Designing a minibinder against the copper chaperone PCu(A)C

The target is the copper chaperone PCu(A)C from Pseudomonadota.

Target sequence: MRSLLALSLFFAAAACGAPASPSSAHEVHAAAQLSVHDAWATPTPAGVDVSAGYLTITNGAGRTDHLLSATSPRAANVEVHEMSMDGAVMRMRALGRLPVPAGGDVSLAPGGLHLMFFGVQQPFSEGEDIPVRLVFEHAGAIDVTLPVQRTAPTEHSGHTN

Starting binder: QLFRFAIDDYLAGAEPEEVFFRRGGFLVRFQRDADGTPRIDVFVDDDDDPEAARALKAELERQ

Co-folded model of the target and the binder:
Amino acid sequence: MRSLLALSLFFAAAACGAPASPSSAHEVHAAAQLSVHDAWATPTPAGVDVSAGYLTITNGAGRTDHLLSATSPRAANVEVHEMSMDGAVMRMRALGRLPVPAGGDVSLAPGGLHLMFFGVQQPFSEGEDIPVRLVFEHAGAIDVTLPVQRTAPTEHSGHTN
Amino acid sequence: QLFRFAIDDYLAGAEPEEVFFRRGGFLVRFQRDADGTPRIDVFVDDDDDPEAARALKAELERQ
Repeated sequence: MRSLLALSLFFAAAACGAPASPSSAHEVHAAAQLSVHDAWATPTPAGVDVSAGYLTITNGAGRTDHLLSATSPRAANVEVHEMSMDGAVMRMRALGRLPVPAGGDVSLAPGGLHLMFFGVQQPFSEGEDIPVRLVFEHAGAIDVTLPVQRTAPTEHSGHTN
Repeated sequence: QLFRFAIDDYLAGAEPEEVFFRRGGFLVRFQRDADGTPRIDVFVDDDDDPEAARALKAELERQ
């Protein structure tokens, strides 16, 4: 009985009910149309407290979304980083917002954008799954797991029944 | 020296395309090209000294 009326009813009346949209919609809302795939993280060498994670975000919604934050219980801080070359010097800069265009994809992959995990106390070991919470401006929170592995996942590794 | 050997031993086998670590207050990336050639990059942000980053890169590459 989460009436939209009280959000107005639910959405509008209870000021904070907008993200409580019905689950099984013929009409896909932003969270249902935004997906994360090809997720993985690298192993952490002994004595190292940083690691990198990768994934692809597909936005099937009709409007641009923005990744606003990432967190994990396995790290003190998780940031999206952009690399650039400034003359002979490499730069890495944290992004506050990562746009994901309407109908488009954004890939975090080696050589490009990264999830950087800082303050990693317990090393990421091959075969573990690293929980990450991604918070998007419109889609809200999406929980993903990043298997720890040395190479990018193949297309068929996630295919299932 | 020993740090480099430890990293190489850890990465033996199916190496990740890139590995990050911290050294001297910098973020550092180790990679290996398709032919096995190692490459080290030292990253700066707006507040870092590019000369110090270049010096660290040269030091690590000698190891």

All the structures and binding effects that follow are computed, and none has been measured.

1. We begin with four swaps in the binder: phenylalanine in place of Tyr10, glutamate in place of Ala12, proline in place of Arg22 and leucine in place of Phe43. The result is a large predicted loss, so the starting binder remains our working design. The variant has no reliable placement, leaving only the old contacts as clues. Leucine may cover the target's Met83, Met90 and Met92 less well than Phe43 does, and proline may distort the binder's first strand.

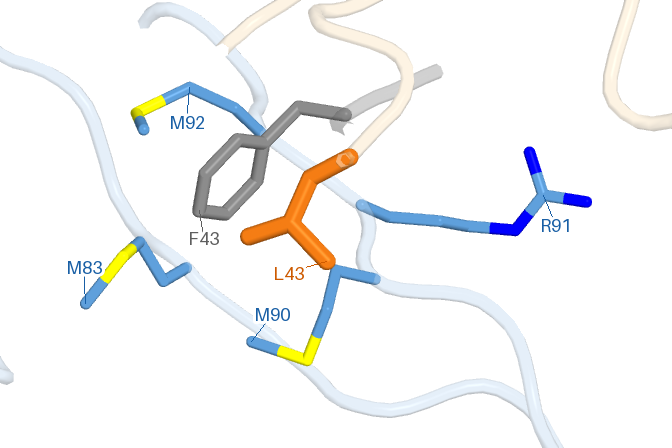
Leucine in place of Phe43, overlaid on the earlier pose by target Met83, Met90, Arg91 and Met92, with the old side chain gray, the new orange and target residues blue. Only one of the repeated predictions is pictured each time, with dashes for its possible hydrogen bonds; a bond that most other predictions lack is treated as absent in the text.

2. Next come threonine in place of Glu18 and arginine in place of Asp46. The pair is predicted to impair binding and is dropped. The new pose is uncertain, but both swaps threaten polar contacts: Glu18 hydrogen-bonds to the target's Tyr54 and His114, and Asp46 forms a salt bridge with target Arg91, which another arginine would tend to repel.

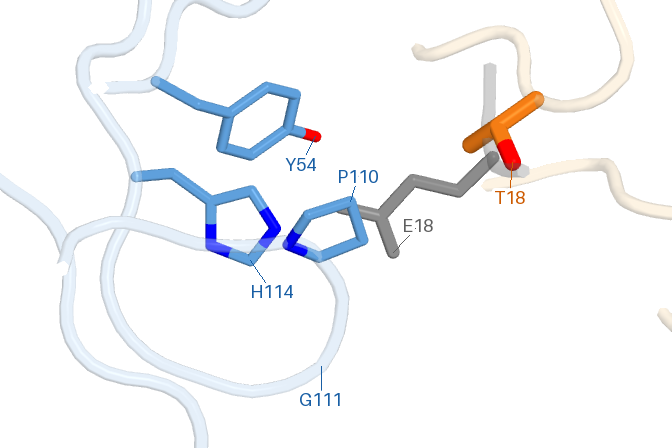
Threonine in place of Glu18, near target Tyr54, Pro110 and His114.

3. This round puts aspartate in place of both Glu18 and Phe43. We expect a much weaker binder and leave it behind. No dependable pose emerges. Plausibly, the shorter acid at 18 struggles to reach target Tyr54, while a charge at 43 suits the target's greasy methionines poorly.

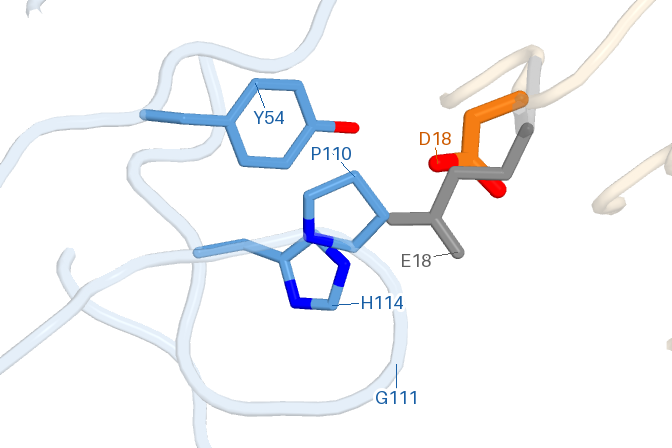
Aspartate in place of Glu18, overlaid on the earlier pose near target Tyr54 and His114.

4. Now we have leucine in place of Ala6, valine in place of Ile7, tryptophan in place of Phe20 and glutamine in place of Asp45. This is a predicted gain and becomes the working design. Trp20 keeps the old ring's contacts with target Ala52, Met92 and Met116, though not His114. Binder Glu18 trades target Pro110 and His114 for Thr42, and position 45 loses its backbone hydrogen bond to target Arg91. The bigger ring may fill its hydrophobic site better, but no swap is isolated.

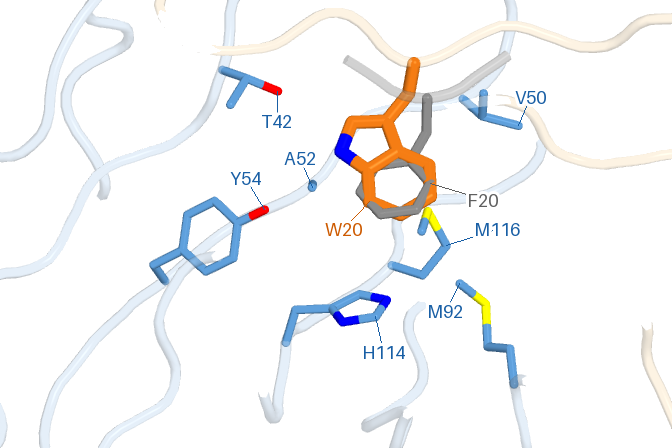
Tryptophan in place of Phe20, among target Ala52, Met92, His114 and Met116.

5. Take glutamine in place of both Tyr10 and Glu15, asparagine in place of Arg22 and valine in place of Lys57. Together they are expected to hurt, and none is kept. Position 22 exchanges a salt bridge with target Asp49 for a hydrogen bond and leaves target Val50, while position 10 leaves target Pro45. Either change could contribute.

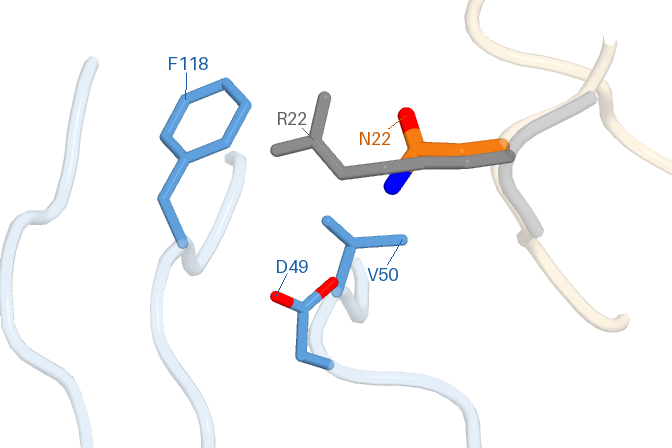
Asparagine in place of Arg22, near target Asp49, Val50 and Phe118.

6. With tyrosine in place of Leu11 and glutamate in place of Asp41, predicted binding is essentially unchanged, and the working design stands. Position 11 has no lasting target contact before or after, and either acid at 41 rests against target Met90.

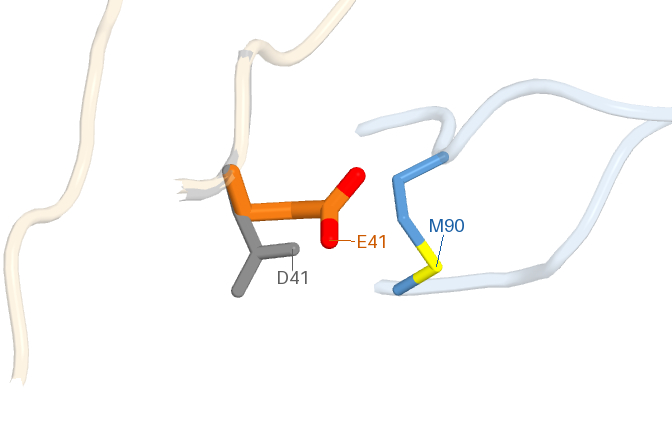
Glutamate in place of Asp41, beside target Met90.

7. Here we have aspartate in place of Glu18, asparagine in place of Arg22, tyrosine in place of Phe43 and alanine in place of Val44. They are predicted to impair binding severely and are discarded. The variant cannot be placed with confidence. All four original residues touch the target, including Val44, which lies against target Arg91 and pairs its backbone with target Met90 and Met92. Alanine favors strands less than valine and might loosen that pairing.

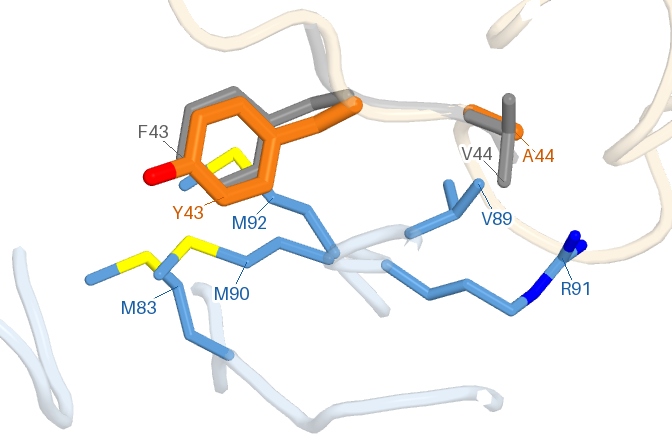
Tyrosine in place of Phe43 and alanine in place of Val44, by target Met83 and Val89 through Met92.

8. The next set is leucine in place of Glu15, arginine in place of Glu17, aspartate in place of Arg22 and tyrosine in place of Phe43. It gives a predicted loss and is set aside. Tyr43 retains the methionine contacts, so charge is perhaps the better suspect. Asp22 puts an acid beside the target's Asp49, where there was a salt bridge, and Arg17 loses hydrogen bonds to the backbone of target Arg150 and Ala152.

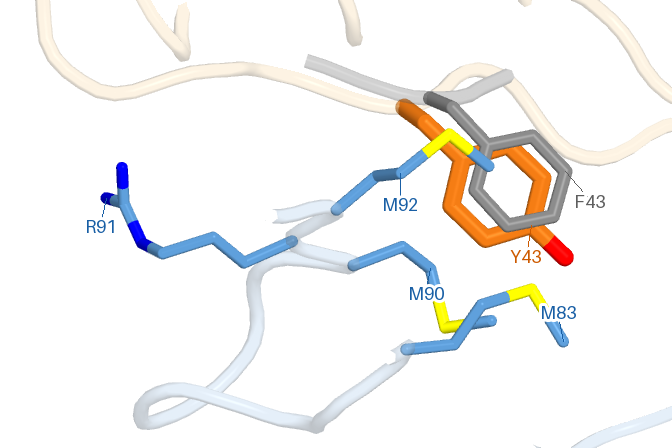
Tyrosine in place of Phe43, with target Met83, Met90, Arg91 and Met92.

9. Aspartate in place of Glu17 and leucine in place of Val19 leave predicted binding about level, so neither is adopted. Both conserve the chemistry: Asp17 keeps the backbone hydrogen bond with target Arg150, and Leu19 still sits on target Pro45.

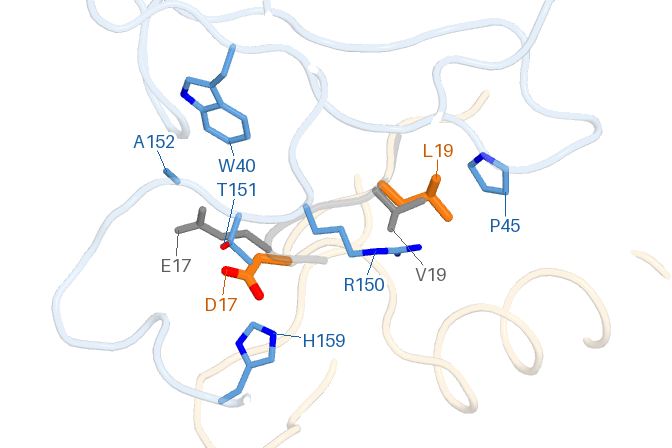
Aspartate in place of Glu17 and leucine in place of Val19, near target Pro45, Arg150 and Thr151.

10. Consider leucine in place of Glu15, aspartate in place of Glu17, lysine in place of Glu18 and leucine in place of Phe21. This is expected to be a weaker binder and goes no further. Leu15 reaches target Pro45, but Asp17 only grazes target Arg150, Lys18 loses the hydrogen bond to target Tyr54, and Leu21 scarcely reaches target Val48. The loosening along this stretch probably outweighs the added contact.

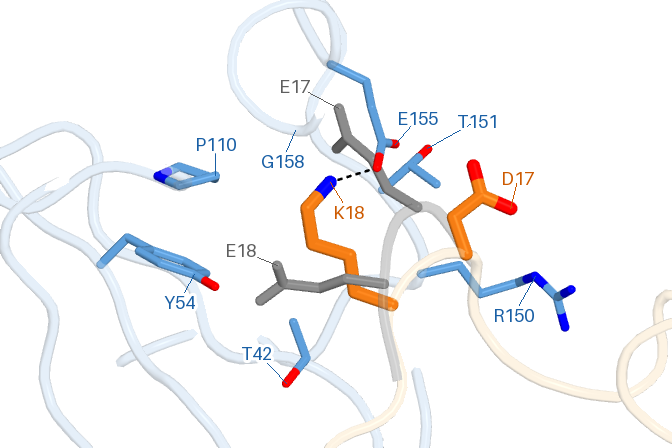
Lysine in place of Glu18 and aspartate in place of Glu17, near target Thr42, Tyr54, Pro110 and Arg150.

11. Isoleucine in place of Gln45 and methionine in place of Ala53 bring a large predicted loss, and we keep the working design. The contacts do not explain it. Gln45 only brushes the target's His81, Arg91 and Met92, Ala53 has no consistent target contact, and the new pose is unreliable.

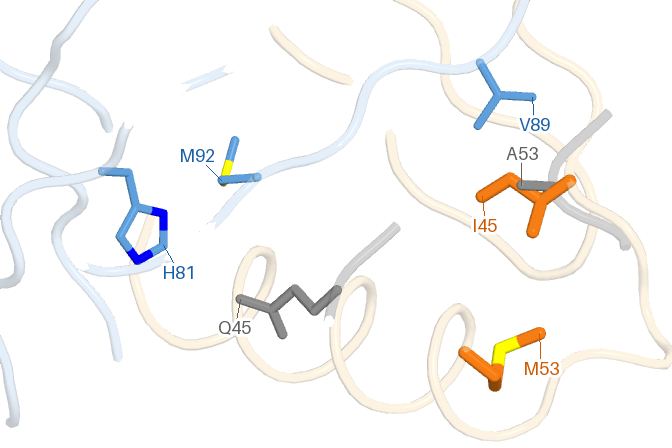
Isoleucine in place of Gln45 and methionine in place of Ala53, overlaid on the earlier pose near target His81, Val89 and Met92.

12. Now come phenylalanine in place of Tyr10, glutamate in place of Phe21, lysine in place of Arg39 and threonine in place of Val44. The set is predicted to impair binding and is dropped. Thr44 preserves the backbone pairing and adds a hydrogen bond to target Met90, while position 10 leaves target Pro45. A likely cost is Glu21, which offers the target's nonpolar Val48 a charge instead of a ring and hardly meets it.

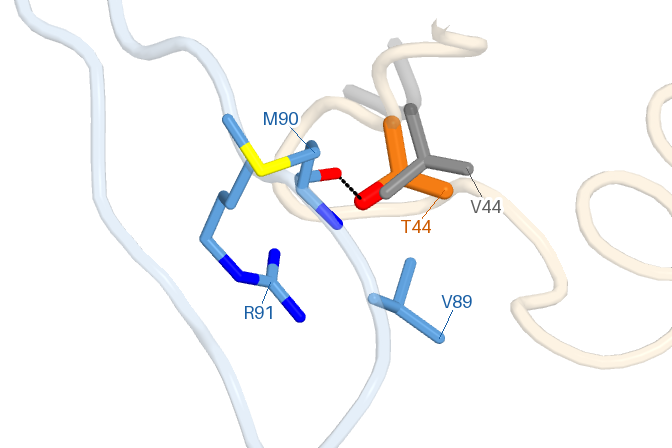
Threonine in place of Val44, alongside target Val89, Met90 and Arg91.

13. This round has arginine in place of Asp9, phenylalanine in place of Tyr10, leucine in place of Glu15 and glutamate in place of Ala52. It is predicted to improve binding and becomes the working design. Leu15 covers target Pro45 as position 10 lets go, and its backbone hydrogen-bonds to target Arg150. Leucine suits proline's nonpolar ring, but it also appears in the predicted losses of rounds 8 and 10. The swaps at 9 and 52, though off the interface, may matter too.

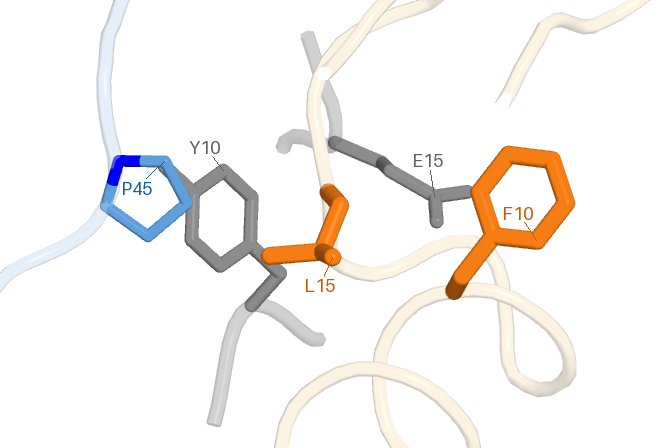
Phenylalanine in place of Tyr10 and leucine in place of Glu15 by target Pro45, with the old binder overlaid on the new pose.

14. Tyrosine in place of Glu17 and asparagine in place of Glu18 are expected to hurt, so neither stays. Asn18 still hydrogen-bonds to target Tyr54 but no longer lies against it, and position 17 remains marginal. The binder's Leu15 and Pro16 also lose target Pro45 and Pro43, suggesting that the neighboring loop shifts.

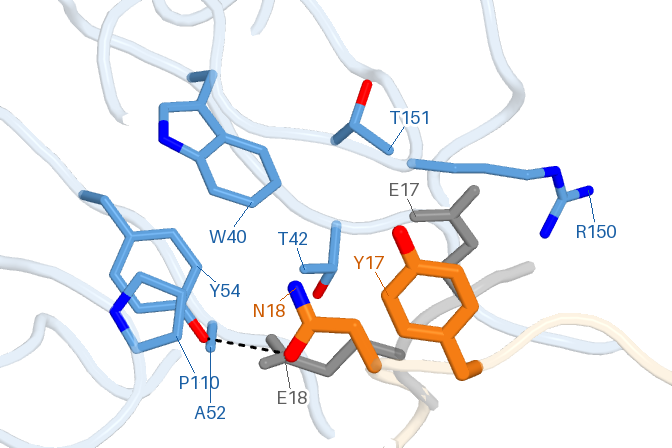
Asparagine in place of Glu18 and tyrosine in place of Glu17, near target Thr42, Tyr54, Arg150 and Thr151.

15. We return to tyrosine in place of Leu11 and glutamate in place of Asp41. This time they give a predicted gain and join the working design. Their own contacts do not account for it: Tyr11 stays off the target, and Glu41, like the aspartate, just skims target Met90. Binder Glu17 gains a salt bridge with target Arg150, so the effect may be indirect. Compared with round 6, the same swaps fare differently in a different background.

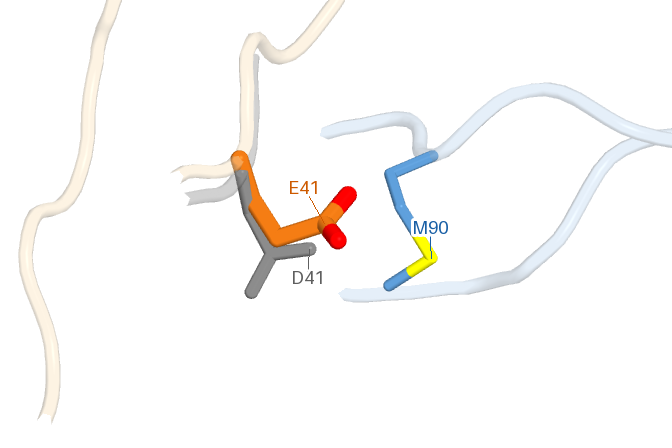
Glutamate in place of Asp41, next to target Met90.

16. Glutamate in place of Phe5 and leucine in place of Phe30 are expected to help, and both are carried forward. Neither position holds a target contact before or after, so the interface offers no explanation. An effect on the binder's own fold or surface is possible.

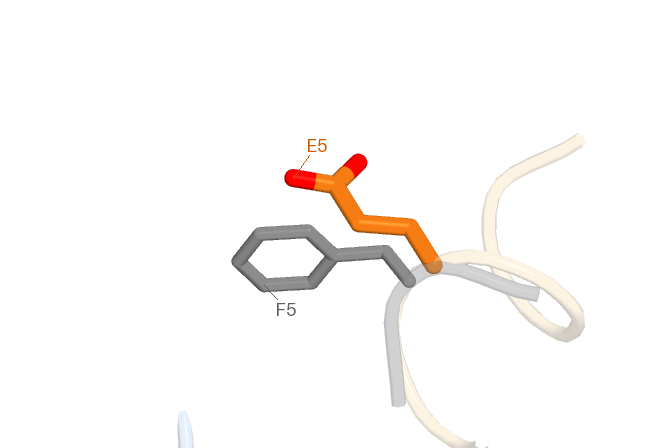
Glutamate in place of Phe5, with no target residue near enough to draw.

17. Next are proline in place of Leu6, phenylalanine in place of Trp20, tryptophan in place of Arg29 and aspartate in place of Glu52. The predicted loss is large, and the working design stands. Trp29 settles on target Met83 and Met90, but position 6 leaves target Val48 for Pro45, and position 20 loses target Val50. The salt bridge from binder Glu17 also disappears. Proline may disturb the first helix, with the smaller ring at 20 perhaps adding to the cost.

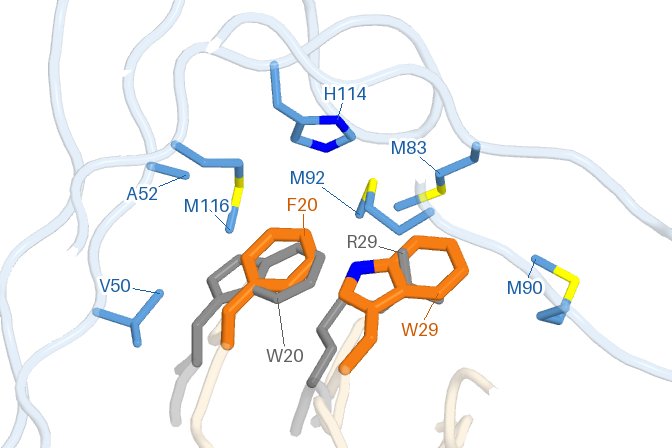
Phenylalanine in place of Trp20 and tryptophan in place of Arg29, among target Val50, Met83, Met90, Met92 and Met116.

18. With glutamate in place of Ala14 and proline in place of Gln31, we expect a weaker binder and keep neither swap. The old residues make little or no target contact, yet the binder's Glu17, Trp20 and Arg22 lose their respective interactions with target Arg150, Val50 and Phe118. Proline lacks a backbone hydrogen-bond donor and may unsettle the sheet that supports them.

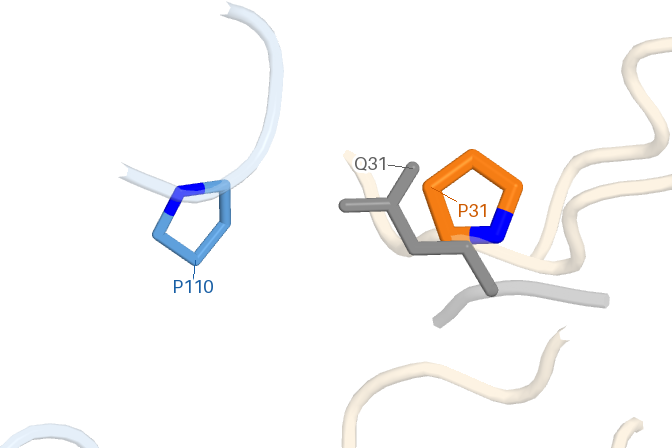
Proline in place of Gln31, near target Pro110.

19. Take arginine in place of Leu15, lysine in place of both Glu17 and Glu18, and histidine in place of Gln45. These are predicted to impair binding greatly and are discarded. There is no trustworthy pose, but positive charges near target Arg150 would plausibly turn attraction into repulsion. The old contacts with target Pro45, Tyr54 and Met92 are also at risk.

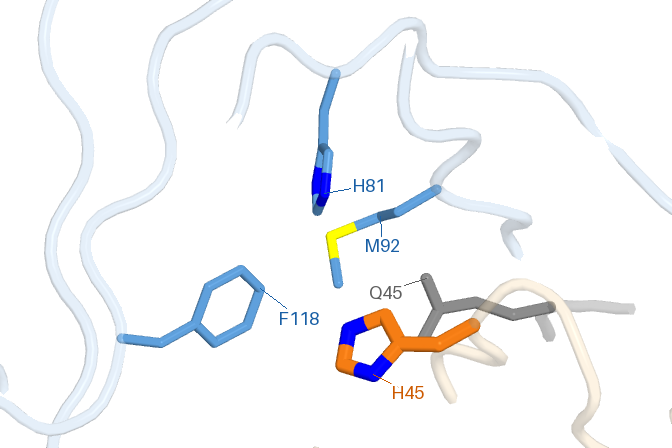
Histidine in place of Gln45, near target His81, Met92 and Phe118.

The best design is the one from round 16, carrying the swaps of rounds 4, 13, 15 and 16. It is expected to be a much stronger binder than the start, and its interface is modelled with confidence.

Final binder: QLFRELVDRFYAGALPEEVWFRRGGFLVRLQRDADGTPRIEVFVQDDDDPEEARALKAELERQ

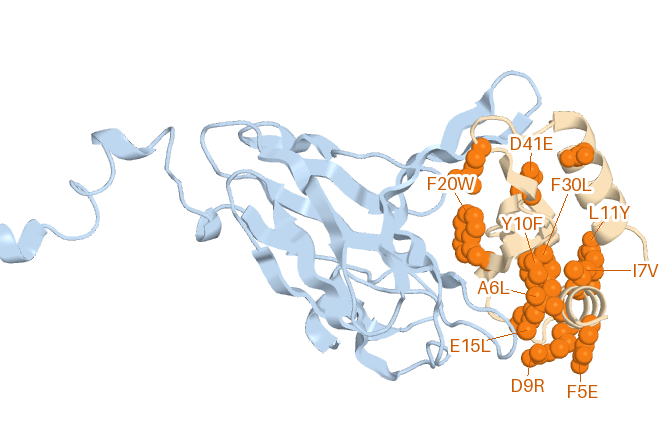
The final complex, with the target pale blue, the binder pale orange and side chains that differ from the start as orange spheres.

So what does this target want? Every round combines swaps, so preferences at single positions are inferences. The predictions favor hydrophobic cover for its methionine-rich sheet: tryptophan at binder position 20 over target Val50, Ala52, Met92, His114 and Met116, leucine at 27 alongside, and phenylalanine at 43 over target Met83, Met90 and Met92. They favor a strand-forming residue such as valine at 44, pairing with the target's backbone, and nonpolar side chains at 6, 15, 19 and 21 against target Pro45 and Val48.

Among the binder's polar positions, they favor glutamate at 18 for target Tyr54, an acid at 17 for target Arg150, arginine at 22 and glutamine at 45. Every round that replaces Glu18 or Arg22 brings a predicted loss. The predictions argue against new prolines in the binder's helices and strands, charges at 21 or 43, and like charges facing the target's Asp49 or Arg150.